# Reading a nanobody interface on a dual specificity phosphatase

The target is dual specificity protein phosphatase 13-like from Cyprininae, possibly a single domain of it: CFNSCILSICRSVANDRFSVWKLGITRVLNAAHGKMHCQGSHQFYGSTVEYYGVPADDSPSFNLSVYFHPCADYIKEVLSSPGERVLVHCAVGVSRSASLVLAYLMIHQHLSLLEAIKTVKEHRWIFPNRGFLKQLRALDATLR

The starting binder is a nanobody of 112 residues: EVQLVESGGGLVQAGGSLRLSCVASGITIDNSVMAWYRQPPGNERDWVATIGPRSINYADSVKGRFTVSRDNAKNTLYLQMNSLEPEDTATYYCWDLRNGIWGQGTLVTVSS

The two are predicted to dock like this:
Amino acid sequence: CFNSCILSICRSVANDRFSVWKLGITRVLNAAHGKMHCQGSHQFYGSTVEYYGVPADDSPSFNLSVYFHPCADYIKEVLSSPGERVLVHCAVGVSRSASLVLAYLMIHQHLSLLEAIKTVKEHRWIFPNRGFLKQLRALDATLR
Amino acid sequence: EVQLVESGGGLVQAGGSLRLSCVASGITIDNSVMAWYRQPPGNERDWVATIGPRSINYADSVKGRFTVSRDNAKNTLYLQMNSLEPEDTATYYCWDLRNGIWGQGTLVTVSS
């Protein structure tokens, strides 16, 4: 359920289109679109990779929750398509992109926030900021 | 220039219907992930619905009453709102994931 979704903390993979191509990634969801130290655009990845950008700040006051459902729906769409692989990344890869992946697991895999965190931590370190955690807890409450 | 422009808002009696339009220019919405949001007065923007290439998803509060559709030939996203309630009063926005852009919004007021 998680093995086709690549969550990267190393921006060198996201900033290197040969690595993106070599890993078979066909879709990029950049949670730090237009932010410092984050590469990404349709032009950067070429025609074989679809690019989507979310201009999120890694700040407790940033309302990331407005992006939870559309991004979760997008991730589900990609993972439901044969041969499609999605890279979900941000500058550091532990807060913004992690929060979007957690939301996906909660919305579409029906995990609680704690279960989603446990699932992702089996593969990588994550540390959503306290504002994003509050927003994720609110999502958890509405999903029951 | 890349724009999303919503229209179709207005005043409607409870139980009534409205159809909102979101016309895209400078981009194509074909095969895009797009969404409708609403912002009730004095509140934060809430997700309403998402439409992707192969699926549509709705917030529980609007499921069964609201329908999203898209007309690729007119490059337009629609939100059909039926059985409107006063709680549906909000400014409605369309959003495009591919380009990360919002429309300007259209106000819907549902009177009792």

The site centers on a helical stretch of the target carrying Pro70, Asp73, Tyr74 and Glu77, beside strands carrying Glu50 and Tyr52. The binder's framework meets Pro70, its CDR2 loop meets Asp73 and Glu77, and its CDR1 and CDR3 loops converge on Tyr74.

None of these binders has been made or assayed, so every structure and outcome is a computed prediction. Numbering is sequential along each chain and follows no antibody scheme. Each round mutates the reference, meaning the best binder so far.

## Where the three loops meet the target

Round 1 makes V33I, P53W and L97Q. In the starting binder, Val33 rests on target Tyr74, Pro53 on target Glu77, and Leu97 on target Tyr52 and Tyr74. The variant is predicted to be much the weaker binder and is dropped. No reliable binding arrangement emerges. A bulky tryptophan or a polar glutamine among aromatic rings could be responsible, but the mutations cannot be separated.

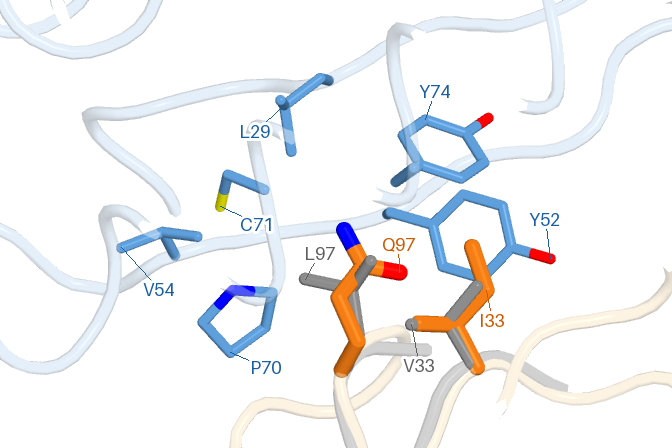
L97Q and V33I near target Tyr52 and Tyr74, laid onto the earlier pose, with old side chains gray, new ones orange and target residues blue. In every panel, a dashed line is a polar contact in that particular model; only those that persist from model to model count as bonds in the text.

Round 2 combines P53F, S55P and R98L. Binder Pro53 touches target Glu77, and Ser55 hydrogen-bonds to it. Binder Arg98 lies against target His42 and Tyr52 and forms a salt bridge with Glu50. This binder should bind far less avidly than the reference, which stays. Its placement is uncertain, but proline cannot supply serine's hydrogen bond, nor leucine arginine's charge, and either loss may matter.

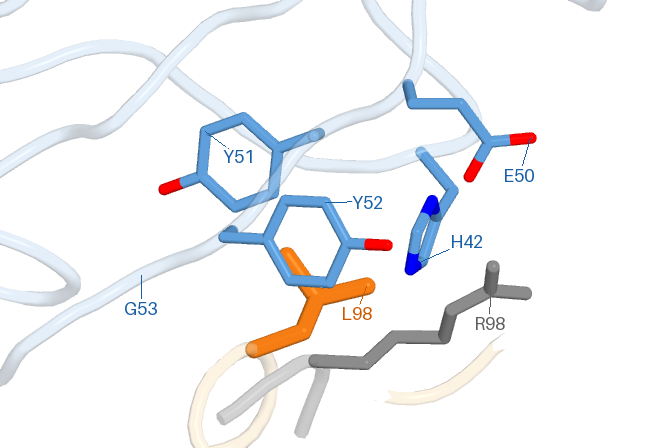
R98L, laid onto the earlier pose, near target His42, Glu50 and Tyr52.

Round 3 introduces N31K, S55R and L97I. Binder Asn31 only grazes target Tyr52, while Ser55 bonds to target Glu77 and Leu97 meets both target tyrosines. Together the mutations strongly disfavor predicted binding and are discarded. With no dependable model of the complex, the cause stays open.

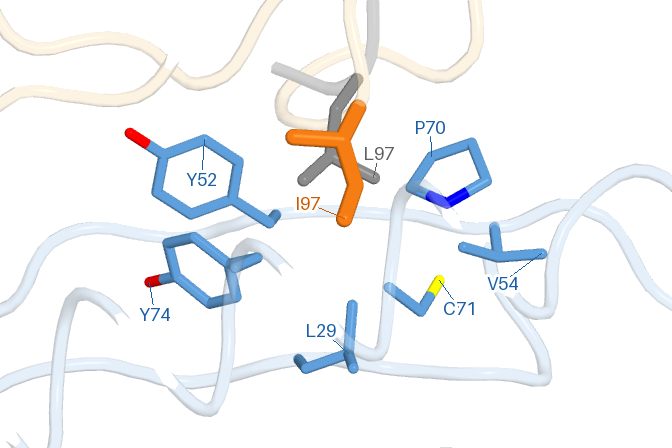
L97I among target Leu29, Tyr52 and Tyr74.

Round 4 tests M34T, R54I and S55R. Binder Met34 has no lasting target contact. Arg54 lies along target Glu77, bonds to it through the backbone and hydrogen-bonds to target Ser81, while neighboring Ser55 also bonds to Glu77. Predicted binding worsens sharply, and the reference stands. The binder finds no convincing position, perhaps because adjacent polar side chains facing the target change at once.

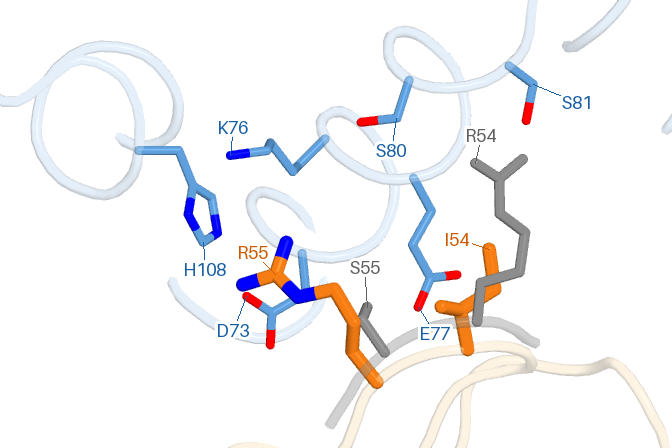
R54I and S55R near target Asp73, Glu77 and Ser81.

## Around target Glu77

Round 5 makes R54K alone, replacing the arginine that holds target Glu77 and Ser81. The variant is computed to be neither appreciably stronger nor weaker, so Arg54 stays. Lysine reproduces the packing and both the Glu77 and Ser81 hydrogen bonds. Another long, positive side chain apparently does the same job.

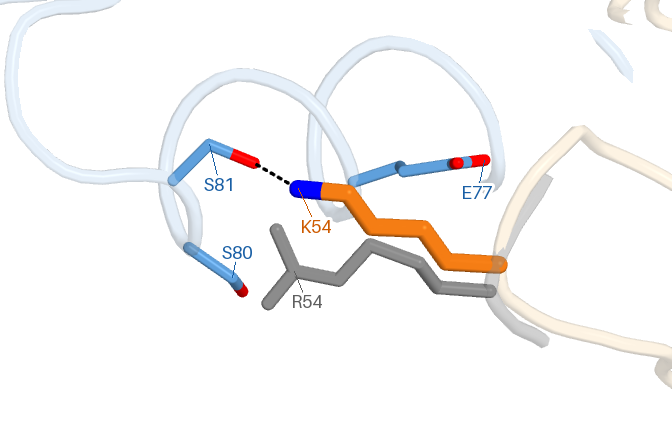
R54K beside target Glu77 and Ser81.

Round 6 makes V33F in CDR1, where the valine touches only target Tyr74. This binder should bind more avidly and becomes the reference. Phe33 keeps Tyr74 and extends to target Glu77, while binder Ser55 gains a backbone hydrogen bond to that glutamate. The larger ring probably covers surface that valine cannot reach, and may help seat CDR2.

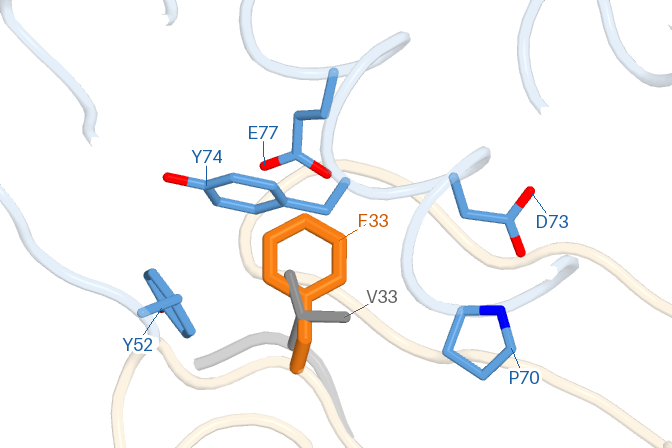
V33F beside target Tyr74 and Glu77.

Round 7 combines F33L, P53A and N57D. Binder Phe33 spans target Tyr74 and Glu77, Pro53 touches Glu77, and Asn57 rests on target Asp73. The set heavily disfavors modelled binding and is not kept. Leu33 reaches only Tyr74, Ala53 makes a backbone bond to Glu77, and Asp57 brings a negative charge close to Asp73. Binder Ser55 loses its backbone bond, and Arg98 its packing on target His42. Charge repulsion and reduced packing are both plausible causes.

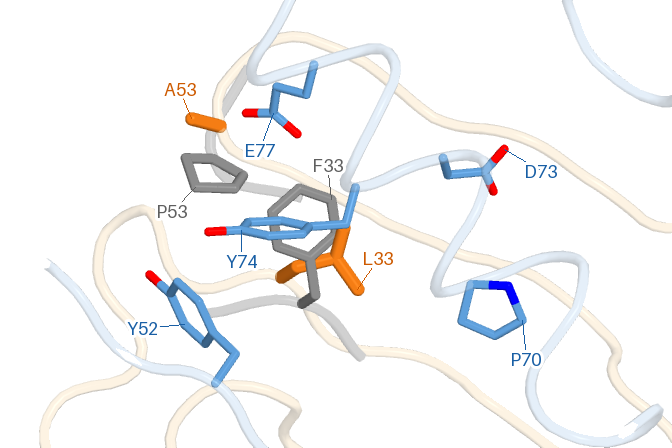
F33L and P53A near target Asp73, Tyr74 and Glu77.

## CDR3 and the target's strands

Round 8 examines L97F, at the leucine touching target Tyr52 and Tyr74. Predicted binding holds about level, and the reference is unchanged. Phe97 keeps both tyrosines and adds target Leu29 and Cys71. This hydrophobic pocket seems to have room for a ring, although the wider contact brings no clear gain.

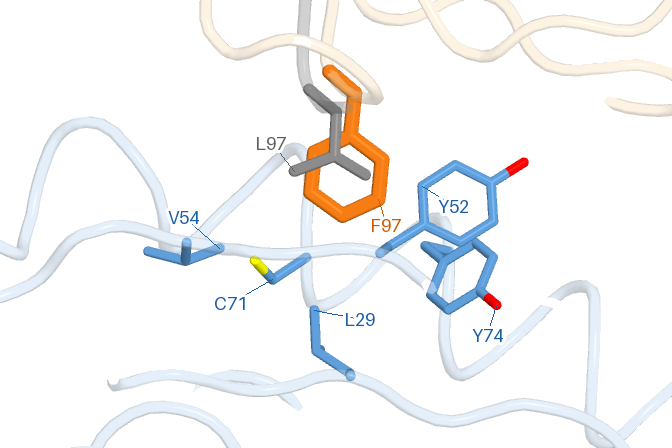
L97F among target Leu29, Tyr52, Cys71 and Tyr74.

Round 9 makes G100N, at a glycine with no steady hold on the target. The variant is predicted to bind about as well as the reference and is not adopted. Asn100 now leans on target Pro55, a peripheral contact that appears to add little alone.

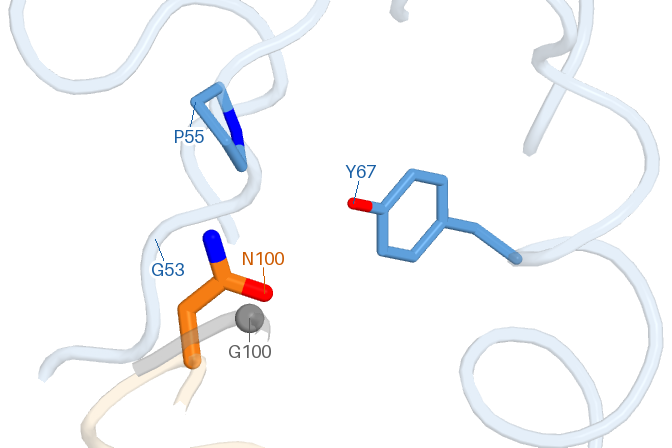
G100N near target Pro55 and Tyr67.

Round 10 brings together F33T, T50I and R98P. Binder Phe33 covers target Tyr74 and Glu77. Thr50 touches target Pro70 and hydrogen-bonds to Asp73, and Arg98 pairs with target Glu50 beside His42 and Tyr52. This binder should bind far less avidly and is set aside. It cannot be placed with confidence. A ring, a hydroxyl and a positive charge all leave their positions, and proline constrains the loop, so blame cannot be assigned.

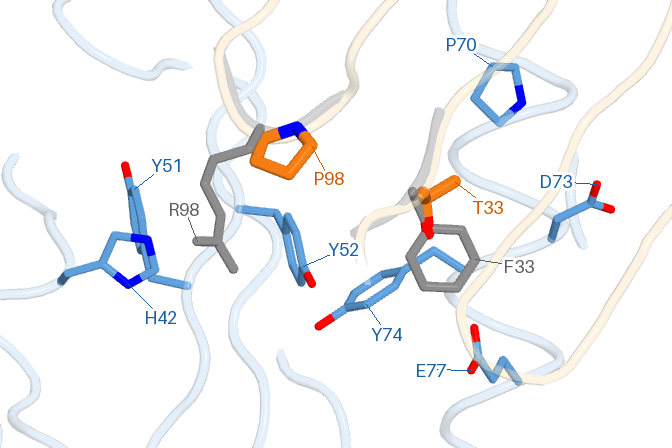
R98P and F33T near target His42, Tyr52, Tyr74 and Glu77.

Round 11 joins L97F, N99Y and G100N. Binder Leu97 contacts target Tyr52 and Tyr74, whereas Asn99 and Gly100 make no persistent contact. The combination favors predicted binding, and all three mutations enter the reference. Phe97 meets target Leu29, Tyr52, Val54, Cys71 and Tyr74, while Tyr99 rests on target His42 and Asn100 on target Pro55. Since L97F and G100N are each neutral alone, the gain may come from Tyr99 or from the residues acting together. N99Y is not tested by itself.

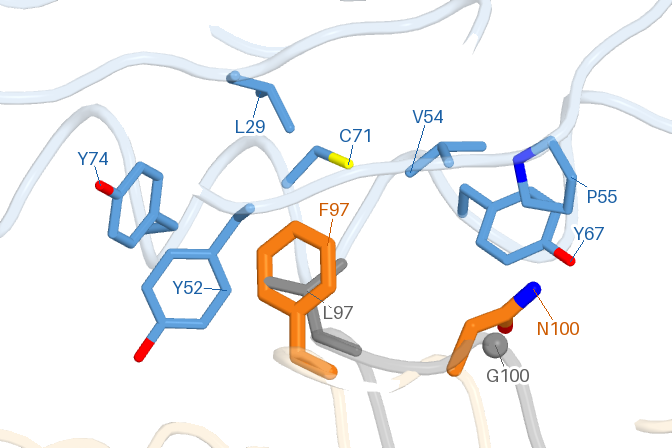
L97F and G100N near target Tyr52, Val54, Pro55 and Tyr74.

## CDR2 along the helix

Round 12 concerns N57R, at the asparagine lying against target Asp73. Computed binding stays about the same, so Asn57 remains. Arg57 forms a salt bridge with Asp73, hydrogen-bonds to target His69 and touches target His108. Binder Phe33 gains Asp73, while Phe97 loses target Val54. The new polar contacts may only repay the cost of shedding water and immobilizing a flexible side chain.

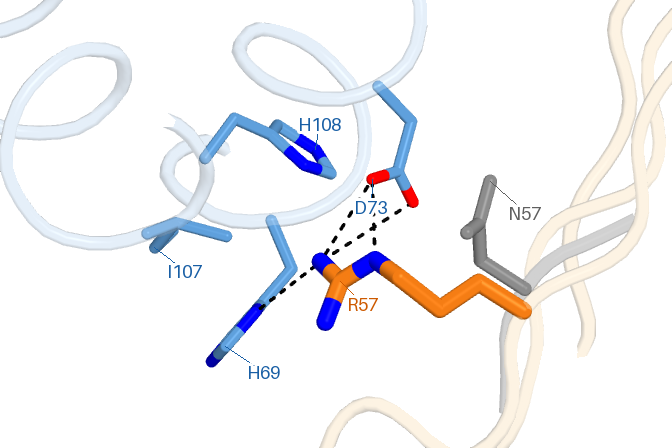
N57R beside target His69, Asp73 and His108.

Round 13 makes R54Y. In the current reference, Arg54 has a salt bridge to target Glu77 as well as its packing and its hydrogen bonds to Glu77 and Ser81. The variant is predicted to be much weaker and is dropped. The binder shifts, and Tyr54 lands on target Glu115 and Lys118. Binder Pro53 loses target Glu77, Phe97 loses target Val54, and Arg98 no longer packs on target His42. Given that lysine is tolerated, a flexible positive side chain here probably helps anchor the binder.

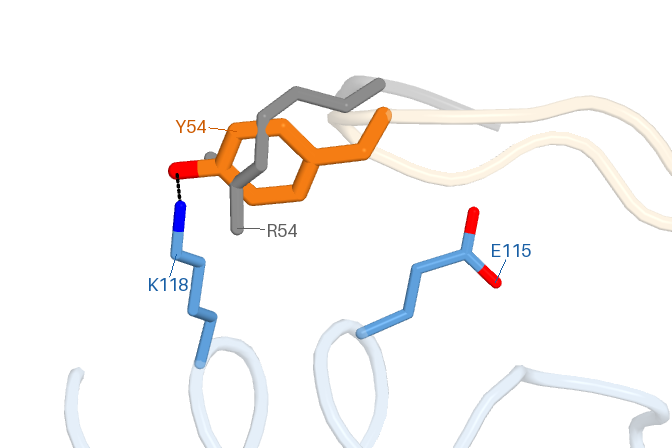
R54Y near target Glu115 and Lys118, with the two binders overlaid.

Round 14 combines F33V, S55K and R98L. Binder Phe33 now touches target Tyr52, Tyr74 and Glu77, Ser55 hydrogen-bonds to Glu77, and Arg98 engages target His42, Glu50 and Tyr52. This binder should bind less avidly, and the reference is retained. In a shifted arrangement, Val33 keeps only Tyr52, Lys55 merely packs on Glu77, and Leu98 skims target Pro55. Binder Arg54 pairs with target Glu50 but nears the like-charged target Arg27. Binder Tyr37 and Trp47 leave target Pro70, and Thr50 loses its bond to Asp73. The new contacts apparently fail to replace the old.

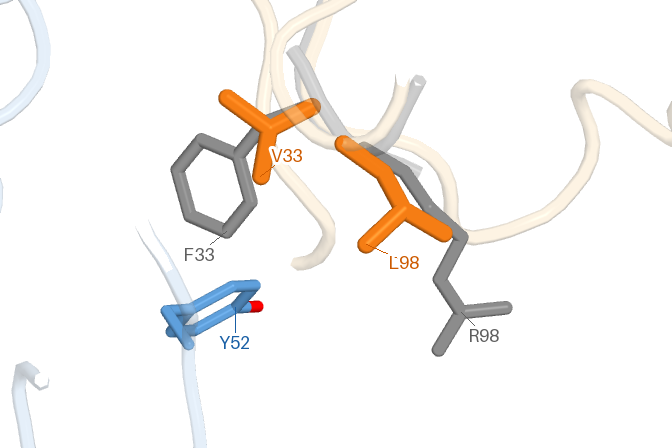
R98L and F33V with target Tyr52, with the two binders overlaid.

## Around target Tyr52 and Tyr74

Round 15 makes F97D, replacing the ring enclosed by target Leu29, Tyr52, Val54, Cys71 and Tyr74. The mutation strongly disfavors predicted binding and is discarded. No trustworthy complex results. Burying a carboxylate without a positive partner is costly, which is the likely explanation in so nonpolar a pocket.

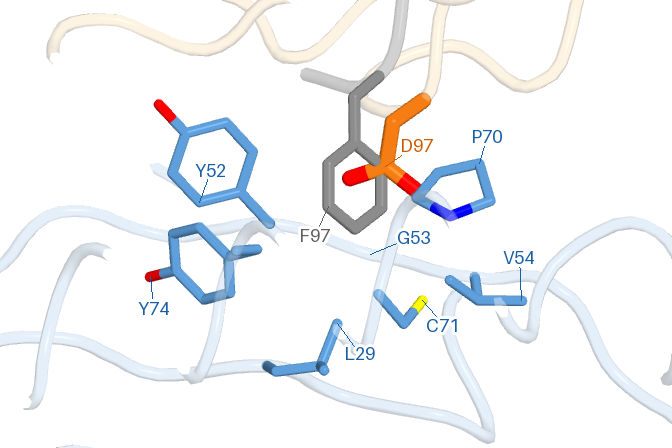
F97D among target Leu29, Tyr52, Val54 and Tyr74.

Round 16 tests F33R, W95I and N100F. Binder Phe33 touches both target tyrosines 52 and 74 along with Glu77, Trp95 covers target Tyr67 and Pro70, and Asn100 meets target Pro55. Modelled binding falls steeply, and the reference stays. Arg33 keeps the tyrosines and forms a salt bridge with Glu77, and Phe100 touches Pro55 and Tyr67. Ile95, however, has no stable contact, while binder Tyr37 leaves Pro70 and Thr50 leaves target Asp73. Losing the tryptophan may loosen this central patch, though its effect is not isolated.

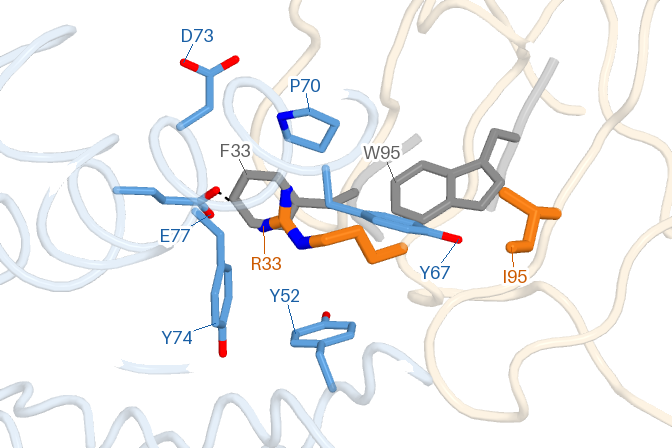
F33R and W95I near target Tyr67, Pro70, Tyr74 and Glu77.

Round 17 makes F97Y, adding a hydroxyl to the ring that sits in the pocket by target Leu29. The variant is expected to be far weaker and is not kept. Tyr97 retains target Tyr52 and Tyr74 but loses Leu29, Val54 and Cys71. Leucine manages with those same tyrosine contacts, so the penalty probably comes from a hydroxyl that the pocket can neither fit nor satisfy.

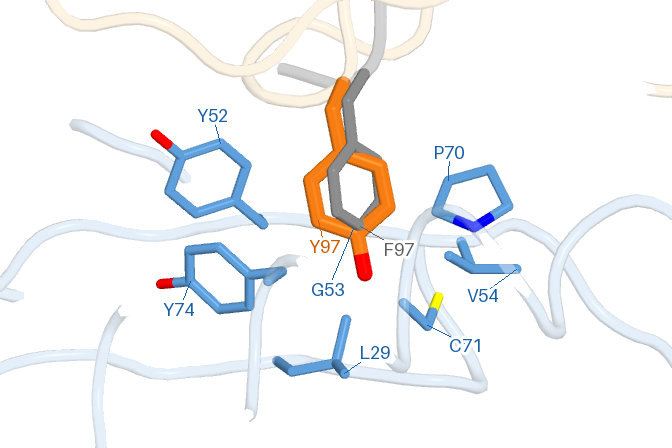
F97Y among target Leu29, Tyr52, Cys71 and Tyr74.

Round 18 combines F33L, R54T and R98Y. Binder Phe33 lies on target Tyr52, Tyr74 and Glu77, while Arg54 and Arg98 form the salt bridges to target Glu77 and Glu50. This binder should bind less avidly and does not replace the reference. It docks differently, with Leu33 on target Leu111 and Thr119, and Thr54 brushing target Glu115 and Lys118. Tyr98 meets target Ser4 and His123 and makes a backbone bond with target Cys5. Removing both arginines along with the ring may leave too little to specify the original site.

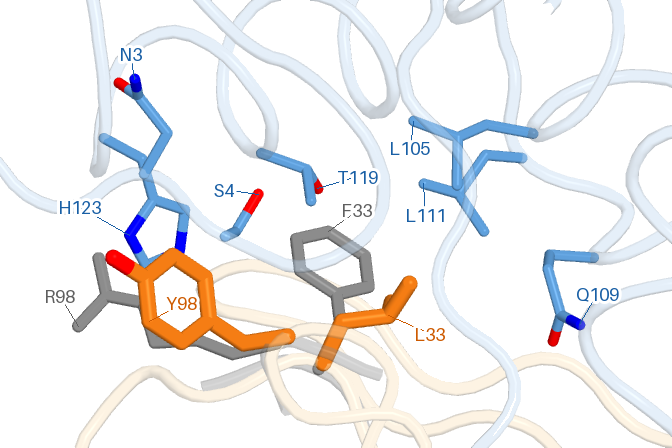
R98Y and F33L near target Ser4, Leu111, Thr119 and His123, with the two binders overlaid.

## What the target wants

The best design is the round 11 binder, carrying V33F, L97F, N99Y and G100N. It is predicted to bind far better than the start, with moderate confidence in the modelled interface.

Its sequence is: EVQLVESGGGLVQAGGSLRLSCVASGITIDNSFMAWYRQPPGNERDWVATIGPRSINYADSVKGRFTVSRDNAKNTLYLQMNSLEPEDTATYYCWDFRYNIWGQGTLVTVSS

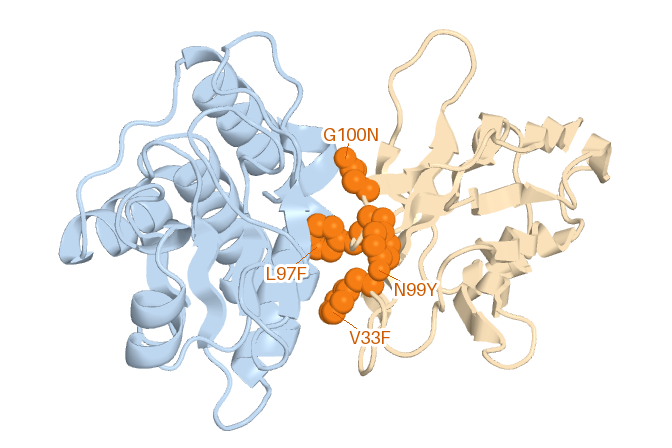
The whole final complex, with the target pale blue, the binder pale orange and side chains that differ from the start as orange spheres.

The predictions favor a hydrophobic center with polar anchors on either side. Binder position 33 does best with phenylalanine across target Tyr74 and Glu77. Position 97 needs a nonpolar side chain against target Tyr52 and Tyr74, either leucine or phenylalanine, with the latter favored in the company of Tyr99 and Asn100. Binder Tyr37, Trp47 and Trp95 cover target Pro70 in the best model, although their individual contributions are untested.

At the edges, the predictions favor arginine or lysine at binder position 54, facing target Glu77 and Ser81. They also support keeping binder Arg98 opposite target Glu50, and the hydroxyls of Thr50 and Ser55 opposite target Asp73 and Glu77, though that evidence comes only from combined mutations.

The clearest things to avoid are aspartate or tyrosine at binder position 97 and tyrosine at 54. A negative charge at 57, next to target Asp73, is also suspect, while a salt bridge from that position brings no predicted gain.